# Single mutations in a minibinder against a bacterial UPF0758 domain-containing protein

The target is a bacterial UPF0758 domain-containing protein.

Target sequence: MRTSKDESKEENNINWKHPGGKFRRVGPSSCSEVELLAIILGSGSRGKTAEQIAQQILDKYGTLPDLMGVSLKELIKIKGLKEVKATQIATVFEIARRIVKHLEKE

Starting binder sequence: SRALQRHLESGHARMSRLFDRLIRKAGNDKEMIAKLKAGKDDFTAKKKALSKAVDDAGSDDEIDRVRAAVNSLINIAALLVAGSYVEIKAKQ

Predicted complex (target, then binder):
Amino acid sequence: MRTSKDESKEENNINWKHPGGKFRRVGPSSCSEVELLAIILGSGSRGKTAEQIAQQILDKYGTLPDLMGVSLKELIKIKGLKEVKATQIATVFEIARRIVKHLEKE
Amino acid sequence: SRALQRHLESGHARMSRLFDRLIRKAGNDKEMIAKLKAGKDDFTAKKKALSKAVDDAGSDDEIDRVRAAVNSLINIAALLVAGSYVEIKAKQ
């Protein structure tokens, strides 16, 4: 027995509502910077989705590399981005800095 | 300014050494080696252009903008290096 709804959603134009699903099923490289940030944020806040908050961050700061230098104090000024979510973003960049330091010591 | 030039030169030297280490660690992964070499060349080209902008910056506002651009350039290189290292390790 054929399930029509599952097969029709596998076309090239799939609009993923949940970037975490896209990350897992299609792969990390398929995710935009907005989608990756939305995954890190986990959920929305103050009437905005995680993707909307992620877009706002990138609209203000540019690309993910530009975001790396932004302090926690500056990040929490974005509506919908409080200490926990800002800490999640900063943690990704601290891990990146530690990877670089590890490579320098090898 | 001289301090900003030294910062740019130091950052470029440090990241260039890491690009070279990654190229060696990539072994026979020709696609990764090509990506790293292209990334290193692009980084060096942007460093040269930015070094000229550092020399040409006169006002405090110009110096502040150029400093931000220097830090961004180095951060972009650091993220490419870190990401490439993770990819290399995942294949080993």
């Amino acid at each position: 027995m054929r399930t029509s709804k599952d097969e029709s959603k596998e076309e090239n134009n799939i609009n993923w509502k949940h970037p975490g699903g896209k990350f897992r099923r299609v792969g990390p490289s398929s995710c935009s910077e907005v989608e990756l940030l939305a995954i890190i944020l986990g959920s929305g806040s103050r009437g905005k989705t995680a993707e909307q908050i992620a877009q706002q961050i990138l609209d203000k700061y540019g690309t993910l590399p530009d975001l790396m230098g932004v302090s926690l104090k500056e990040l929490i000024k974005i509506k919908g981005l409080k200490e926990v979510k800002a800490t999640q973003i900063a943690t990704v960049f601290e891990i990146a800095r530690r990877i670089v330091k590890h490579l320098e010591k090898e | 300014s001289r301090a900003l030039q030294r910062h740019l030169e130091s950052g470029h030297a440090r990241m260039s050494r890491l690009f070279d280490r990654l190229i060696r660690k990539a072994g026979n992964d020709k696609e990764m080696i090509a990506k790293l070499k292209a990334g290193k060349d692009d980084f060096t080209a942007k460093k040269k252009a930015l070094s000229k902008a550092v020399d040409d910056a006169g006002s405090d506002d110009e110096i502040d903008r150029v400093r931000a651009a220097v830090n961004s350039l180095i951060n972009i290189a650091a993220l490419l290096v870190a990401g490439s290292y993770v990819e290399i390790k995942a294949k080993q």

All structures and effects on binding described here are inferred by computation, and none has been measured.

## Trial 1: L22V

L22V shortens a leucine in binder helix 1 that rests against target L103. The calculation disfavors it relative to the parent, the best design so far, which here is the starting sequence. No reliable bound structure emerges, but valine may be too short to maintain the hydrophobic contact.

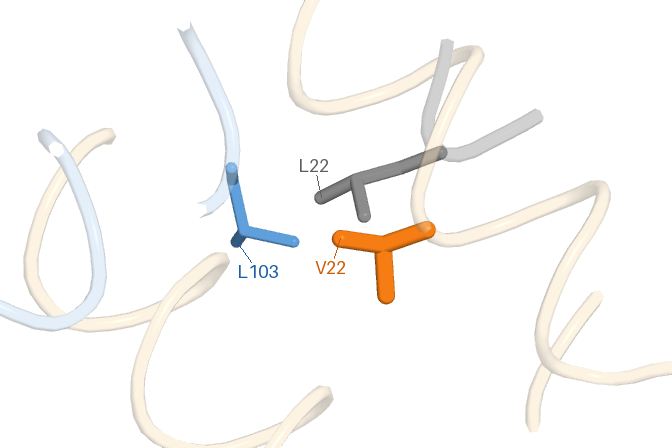
L22V beside target L103, with the old side chain in gray, the new one in orange and the target in blue. The close-ups each come from a single predicted structure, whose polar contacts are dashed; the text follows the consensus of the predictions, so the two can differ.

## Trial 2: K25N

Binder K25, in helix 1, lies against target L103 and forms a salt bridge with target E106. Its replacement by asparagine is disfavored. The variant cannot be placed on the target with confidence, although a short, neutral amide would be expected to lack both the reach and the charge that lysine uses.

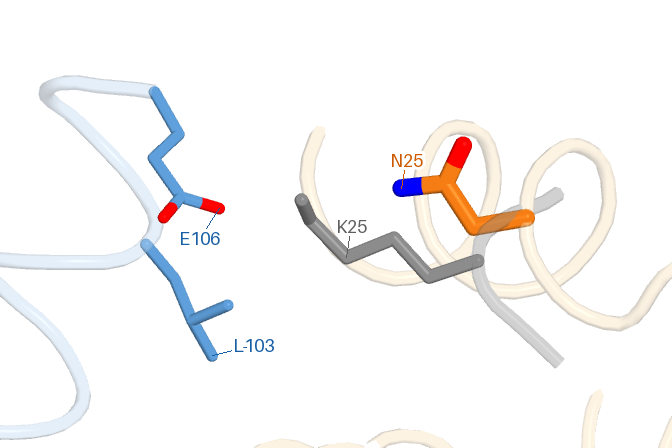
K25N with target L103 and E106.

## Trial 3: L79N

In binder helix 3, L79N puts a polar amide in place of a leucine that contacts target P65 and M68. The calculation favors the parent and leaves the variant's binding geometry uncertain. This nonpolar patch probably offers asparagine little to replace its hydrogen bonds with water.

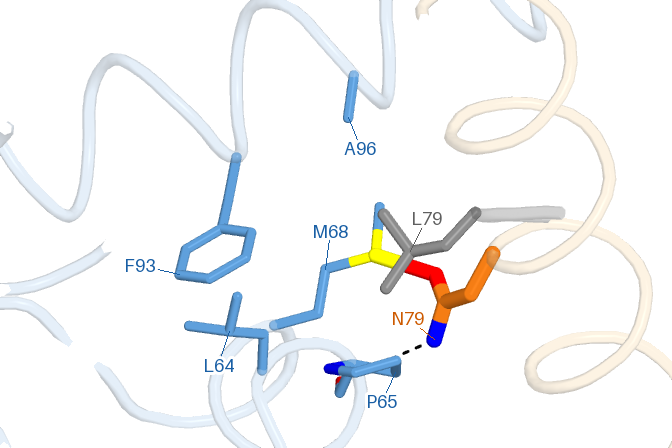
L79N among target L64, P65, M68, F93 and A96.

## Trial 4: N75M

Binder N75 sits a turn earlier in helix 3, against target M68, and N75M makes it longer and nonpolar. This mutation is disfavored, with no dependable model of the complex. The position may prefer a compact polar residue despite its hydrophobic neighbor.

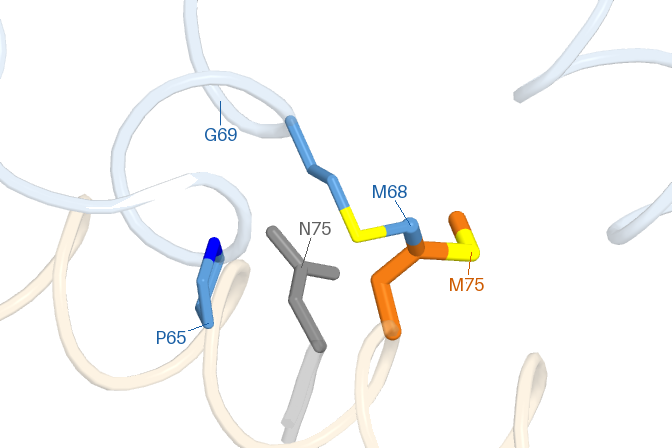
N75M near target P65, M68 and G69.

## Trial 5: N75Y

N75Y exchanges the same asparagine, next to target M68, for an aromatic residue. The calculation disfavors the exchange. Tyrosine's contacts cannot be assigned reliably, but its ring may be too bulky for helix 3 to settle against the target.

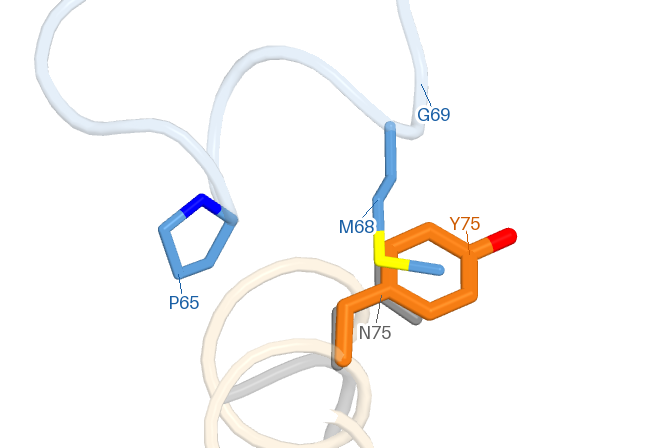
N75Y with target P65, M68 and G69.

## Trial 6: M15S

Binder M15, in helix 1, only grazes target V100 and E104. Reducing it to serine is disfavored, and the bound arrangement is left unresolved. Such marginal contacts do not explain the result; serine might instead weaken the helix or the binder's internal packing.

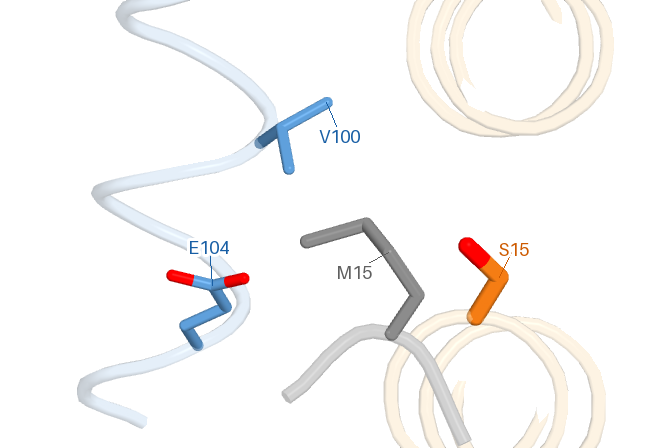
M15S beside target V100 and E104.

## Trial 7: L79W

L79W places a large indole where the binder's leucine meets target P65 and M68. The calculation is essentially indifferent, so the parent is retained. Tryptophan keeps those partners and also reaches target L64, V92, F93 and A96. The patch apparently accepts a larger hydrophobic group, though the cost of fitting it may cancel the benefit of broader contact.

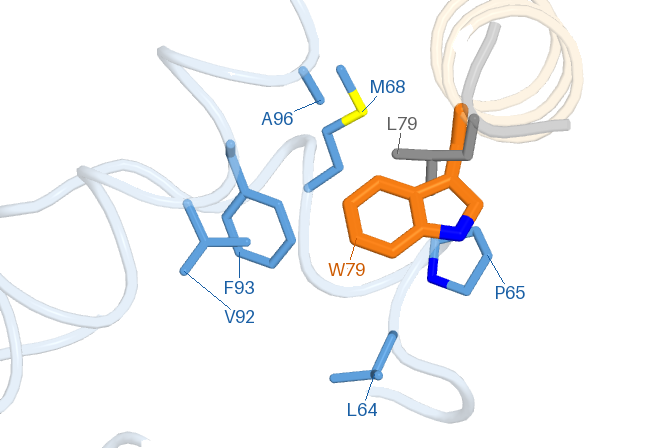
L79W among target L64, P65, M68, V92, F93 and A96.

## Trial 8: L22Y

L22Y enlarges the helix 1 leucine that touches target L103. Tyrosine is disfavored by the calculation and yields no trustworthy placement of the binder. Taken with L22V, this suggests that the site suits leucine's size and shape better than a shorter branch or a larger ring.

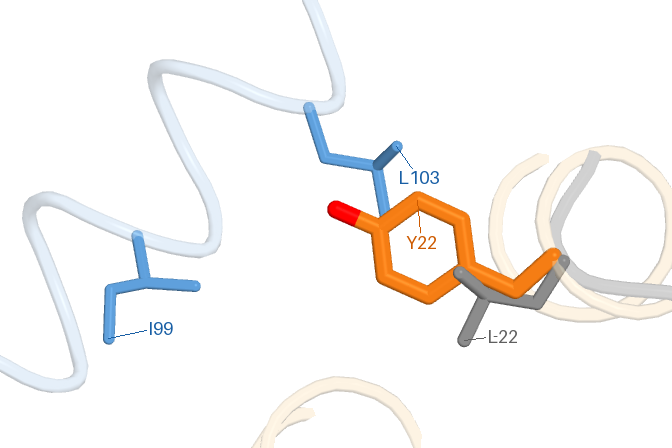
L22Y, superimposed on the parent's pose, with target I99 and L103.

## Trial 9: A78I

Binder A78, in helix 3, scarcely reaches target V100, and A78I gives it a larger, branched side chain. The mutation is strongly favored, and the variant becomes the parent. I78 packs against target M68, R97 and V100, probably filling a space that alanine leaves open and burying nonpolar surface. New packing also appears between binder R14 and target E104, binder Y85 and target E106, and binder V86 and target I99, suggesting that both helices sit more snugly.

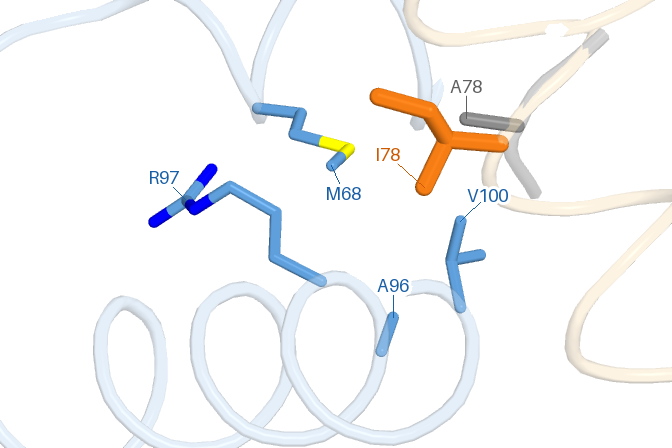
A78I among target M68, A96, R97 and V100.

## Trial 10: V81I

On the parent carrying A78I, V81I adds a carbon to a helix 3 residue that just brushes target V100 and L103. Neither design is clearly favored, and valine stays. Isoleucine makes the same glancing contacts, so the added bulk presumably buries little more of the target.

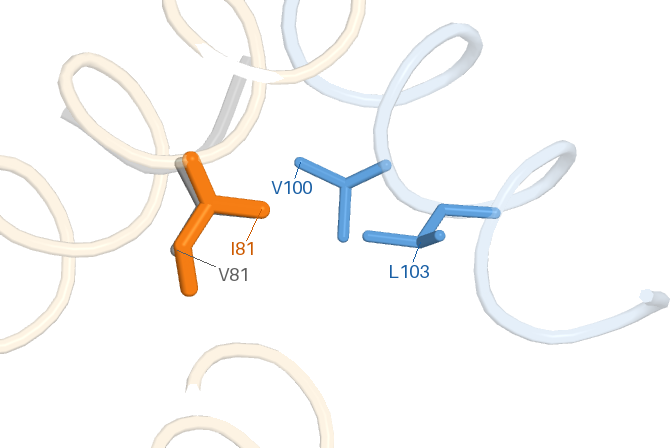
V81I near target V100 and L103.

## Trial 11: N75E

Binder N75 contacts target P65 and M68 in this parent, and N75E lengthens it and adds a negative charge. The calculation disfavors the change. Glutamate keeps M68 and forms a salt bridge with target R97, but no longer packs against P65. The ion pair may not repay that loss and the cost of partly removing a charge from water.

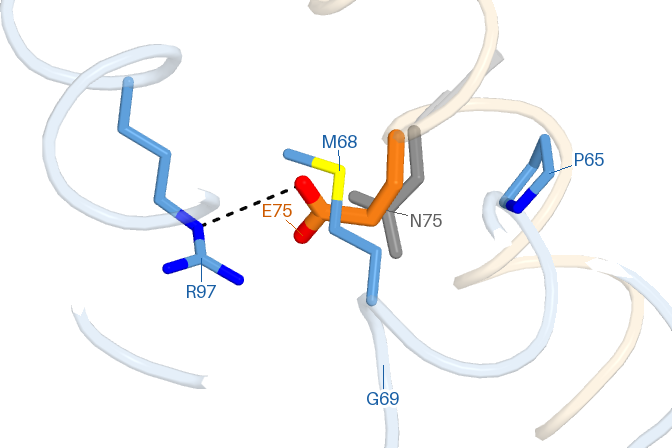
N75E with target P65, M68, G69 and R97.

## Trial 12: K25W

K25W replaces the helix 1 lysine that touches target L103 and pairs with target E106. Here the parent is favored. Tryptophan lies against both residues but cannot form the salt bridge, while binder Y85 and V86 lose their packing against target E106 and I99, respectively. As with K25N, the missing positive charge is a plausible cause.

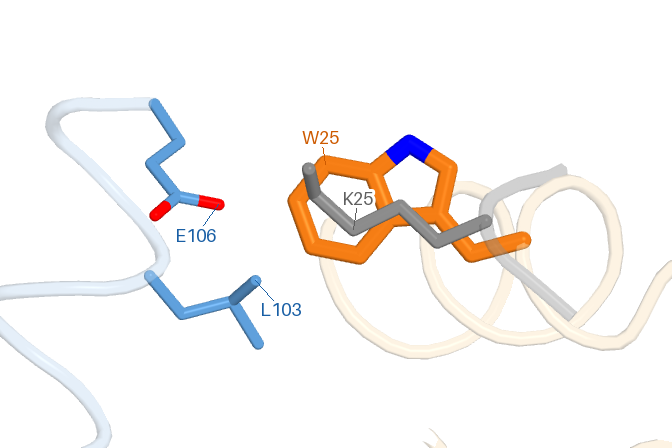
K25W beside target L103 and E106.

## Trial 13: L18Q

Binder L18, in helix 1, rests on target L103 and E104. Substituting glutamine is disfavored by the calculation. Q18 has the same partners, and binder R21 and K25 gain packing against target E104 and E106, respectively. However, R21 loses both its packing against target L103 and its hydrogen bond to that residue's backbone. A polar amide probably covers L103 less well than leucine does, and the rearrangement of R21 may add to the cost.

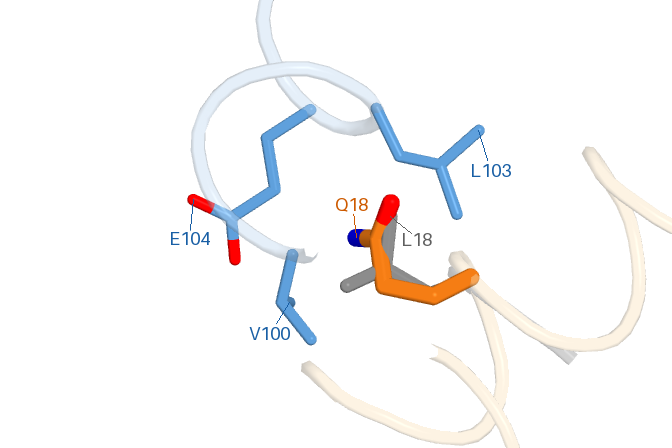
L18Q with target V100, L103 and E104.

## Trial 14: I76G

I76G removes the side chain of a helix 3 isoleucine that lies against target P65. The calculation strongly favors this mutation, which joins A78I in the parent. G76 hardly contacts P65, but binder S72 gains packing against target D66 and a hydrogen bond to its backbone, and binder L79 now reaches target L64. The isoleucine may have been propping the helix away from the target. If so, the closer approach outweighs glycine's usual tendency to destabilize a helix.

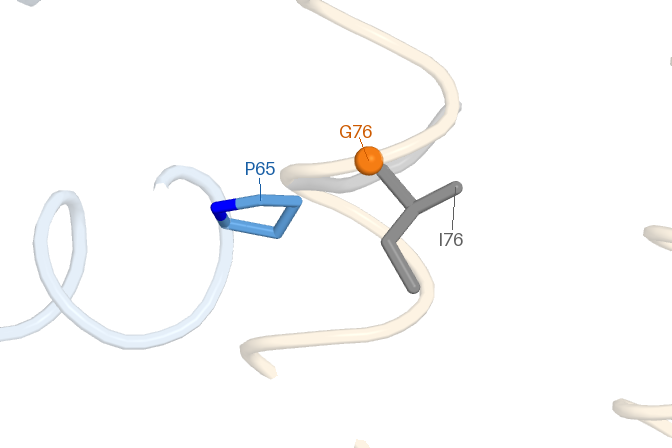
I76G next to target P65.

## Trial 15: N75I

With A78I+I76G in place, N75I puts a β-branched hydrophobic residue where the binder's asparagine meets target P65 and M68. It is heavily disfavored. Isoleucine retains these contacts, but binder S72 loses its packing and backbone hydrogen bond with target D66, and binder I78 no longer packs against target M68. Branching near the backbone may disturb the seating of helix 3, consistent with a preference for a compact, neutral polar residue here.

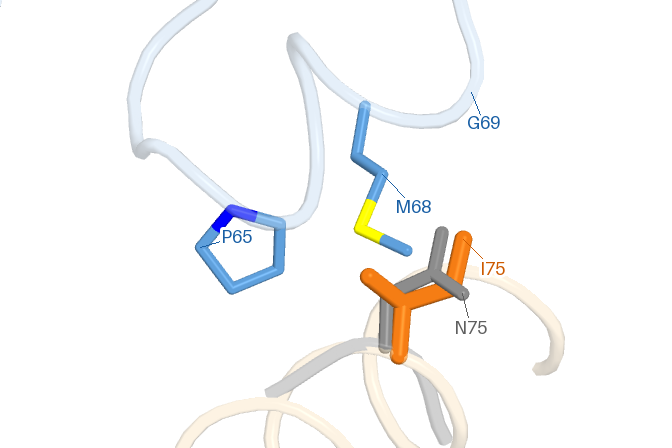
N75I near target P65, M68 and G69.

## Trial 16: N75M

N75M is now made on the A78I+I76G parent, replacing the asparagine that touches target P65 and M68. The calculation disfavors it by a wide margin. Methionine keeps both partners and adds target G69, so the contacts alone do not account for the result. Since methionine, tyrosine, glutamate and isoleucine all fall short, asparagine's combination of small size and uncharged polarity seems to matter.

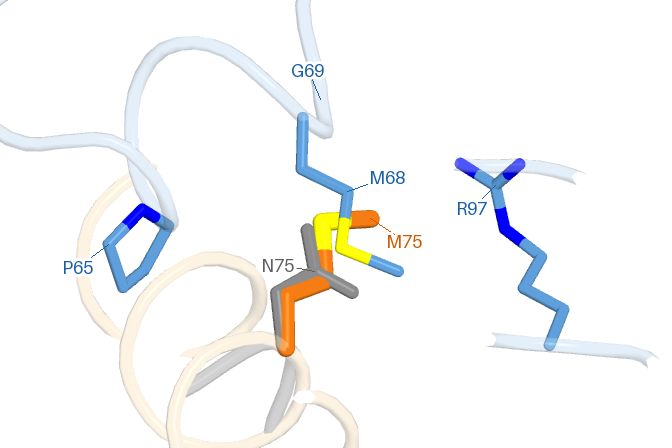
N75M with target P65, M68, G69 and R97.

## Trial 17: L79Y

Binder L79 lies against target L64, P65 and M68, and L79Y replaces it with a hydroxyl-bearing ring. The parent is strongly favored over this variant. Tyrosine touches the same residues, but binder S72 gives up its packing and backbone hydrogen bond with target D66, and binder N75 loses its packing against target P65. Tryptophan is tolerated here, albeit on a different parent, so size may not be the whole explanation. The hydroxyl may suit this nonpolar patch poorly, or the more closely seated helix may leave less room for a ring.

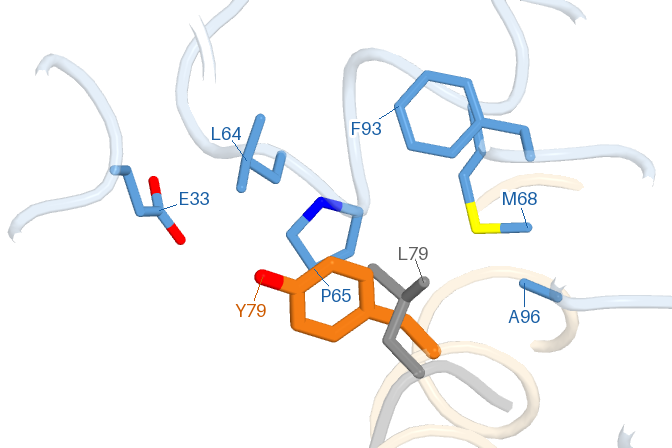
L79Y among target E33, L64, P65, M68, F93 and A96.

## What the target wants from a binder

The best design of the series carries A78I+I76G. The calculation strongly favors it over the start and models its interface with confidence.

Final binder sequence: SRALQRHLESGHARMSRLFDRLIRKAGNDKEMIAKLKAGKDDFTAKKKALSKAVDDAGSDDEIDRVRAAVNSLINGAILLVAGSYVEIKAKQ

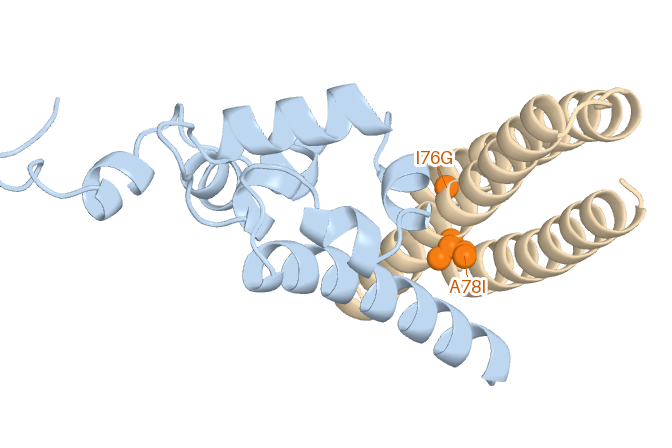
The final complex, with the target in pale blue, the binder in pale orange and the changes from the start, A78I+I76G, as orange spheres.

The predictions favor a binder whose helix 3 sits close against the target's hydrophobic surface. Position 78 benefits from a branched nonpolar side chain that reaches target M68 and V100, whereas position 76, facing target P65, does better with glycine than with isoleucine. Leucine suits position 79 against target L64, P65 and M68, and position 75 prefers its small, neutral asparagine to every replacement tried. Binder S72 hydrogen-bonds to target D66, and binder A82, Y85 and V86 cover target I99, although these binder positions are not varied here.

On helix 1, the predictions favor leucines at positions 18 and 22 around target L103, and a long, positively charged residue at 25 to pair with target E106. Binder R14 adds a modelled salt bridge to target E104, and binder R21 hydrogen-bonds to the nearby target backbone. Methionine is preferred to serine at position 15 despite its slight contact.

The calculation argues against polar replacements at binder positions 18 and 79, a shorter or aromatic residue at 22, loss of the charge at 25, and added bulk, branching or negative charge at 75. Extra contacts at one residue do not by themselves improve predicted binding: both favored mutations, one adding bulk and one removing it, also bring other binder residues into contact with the target.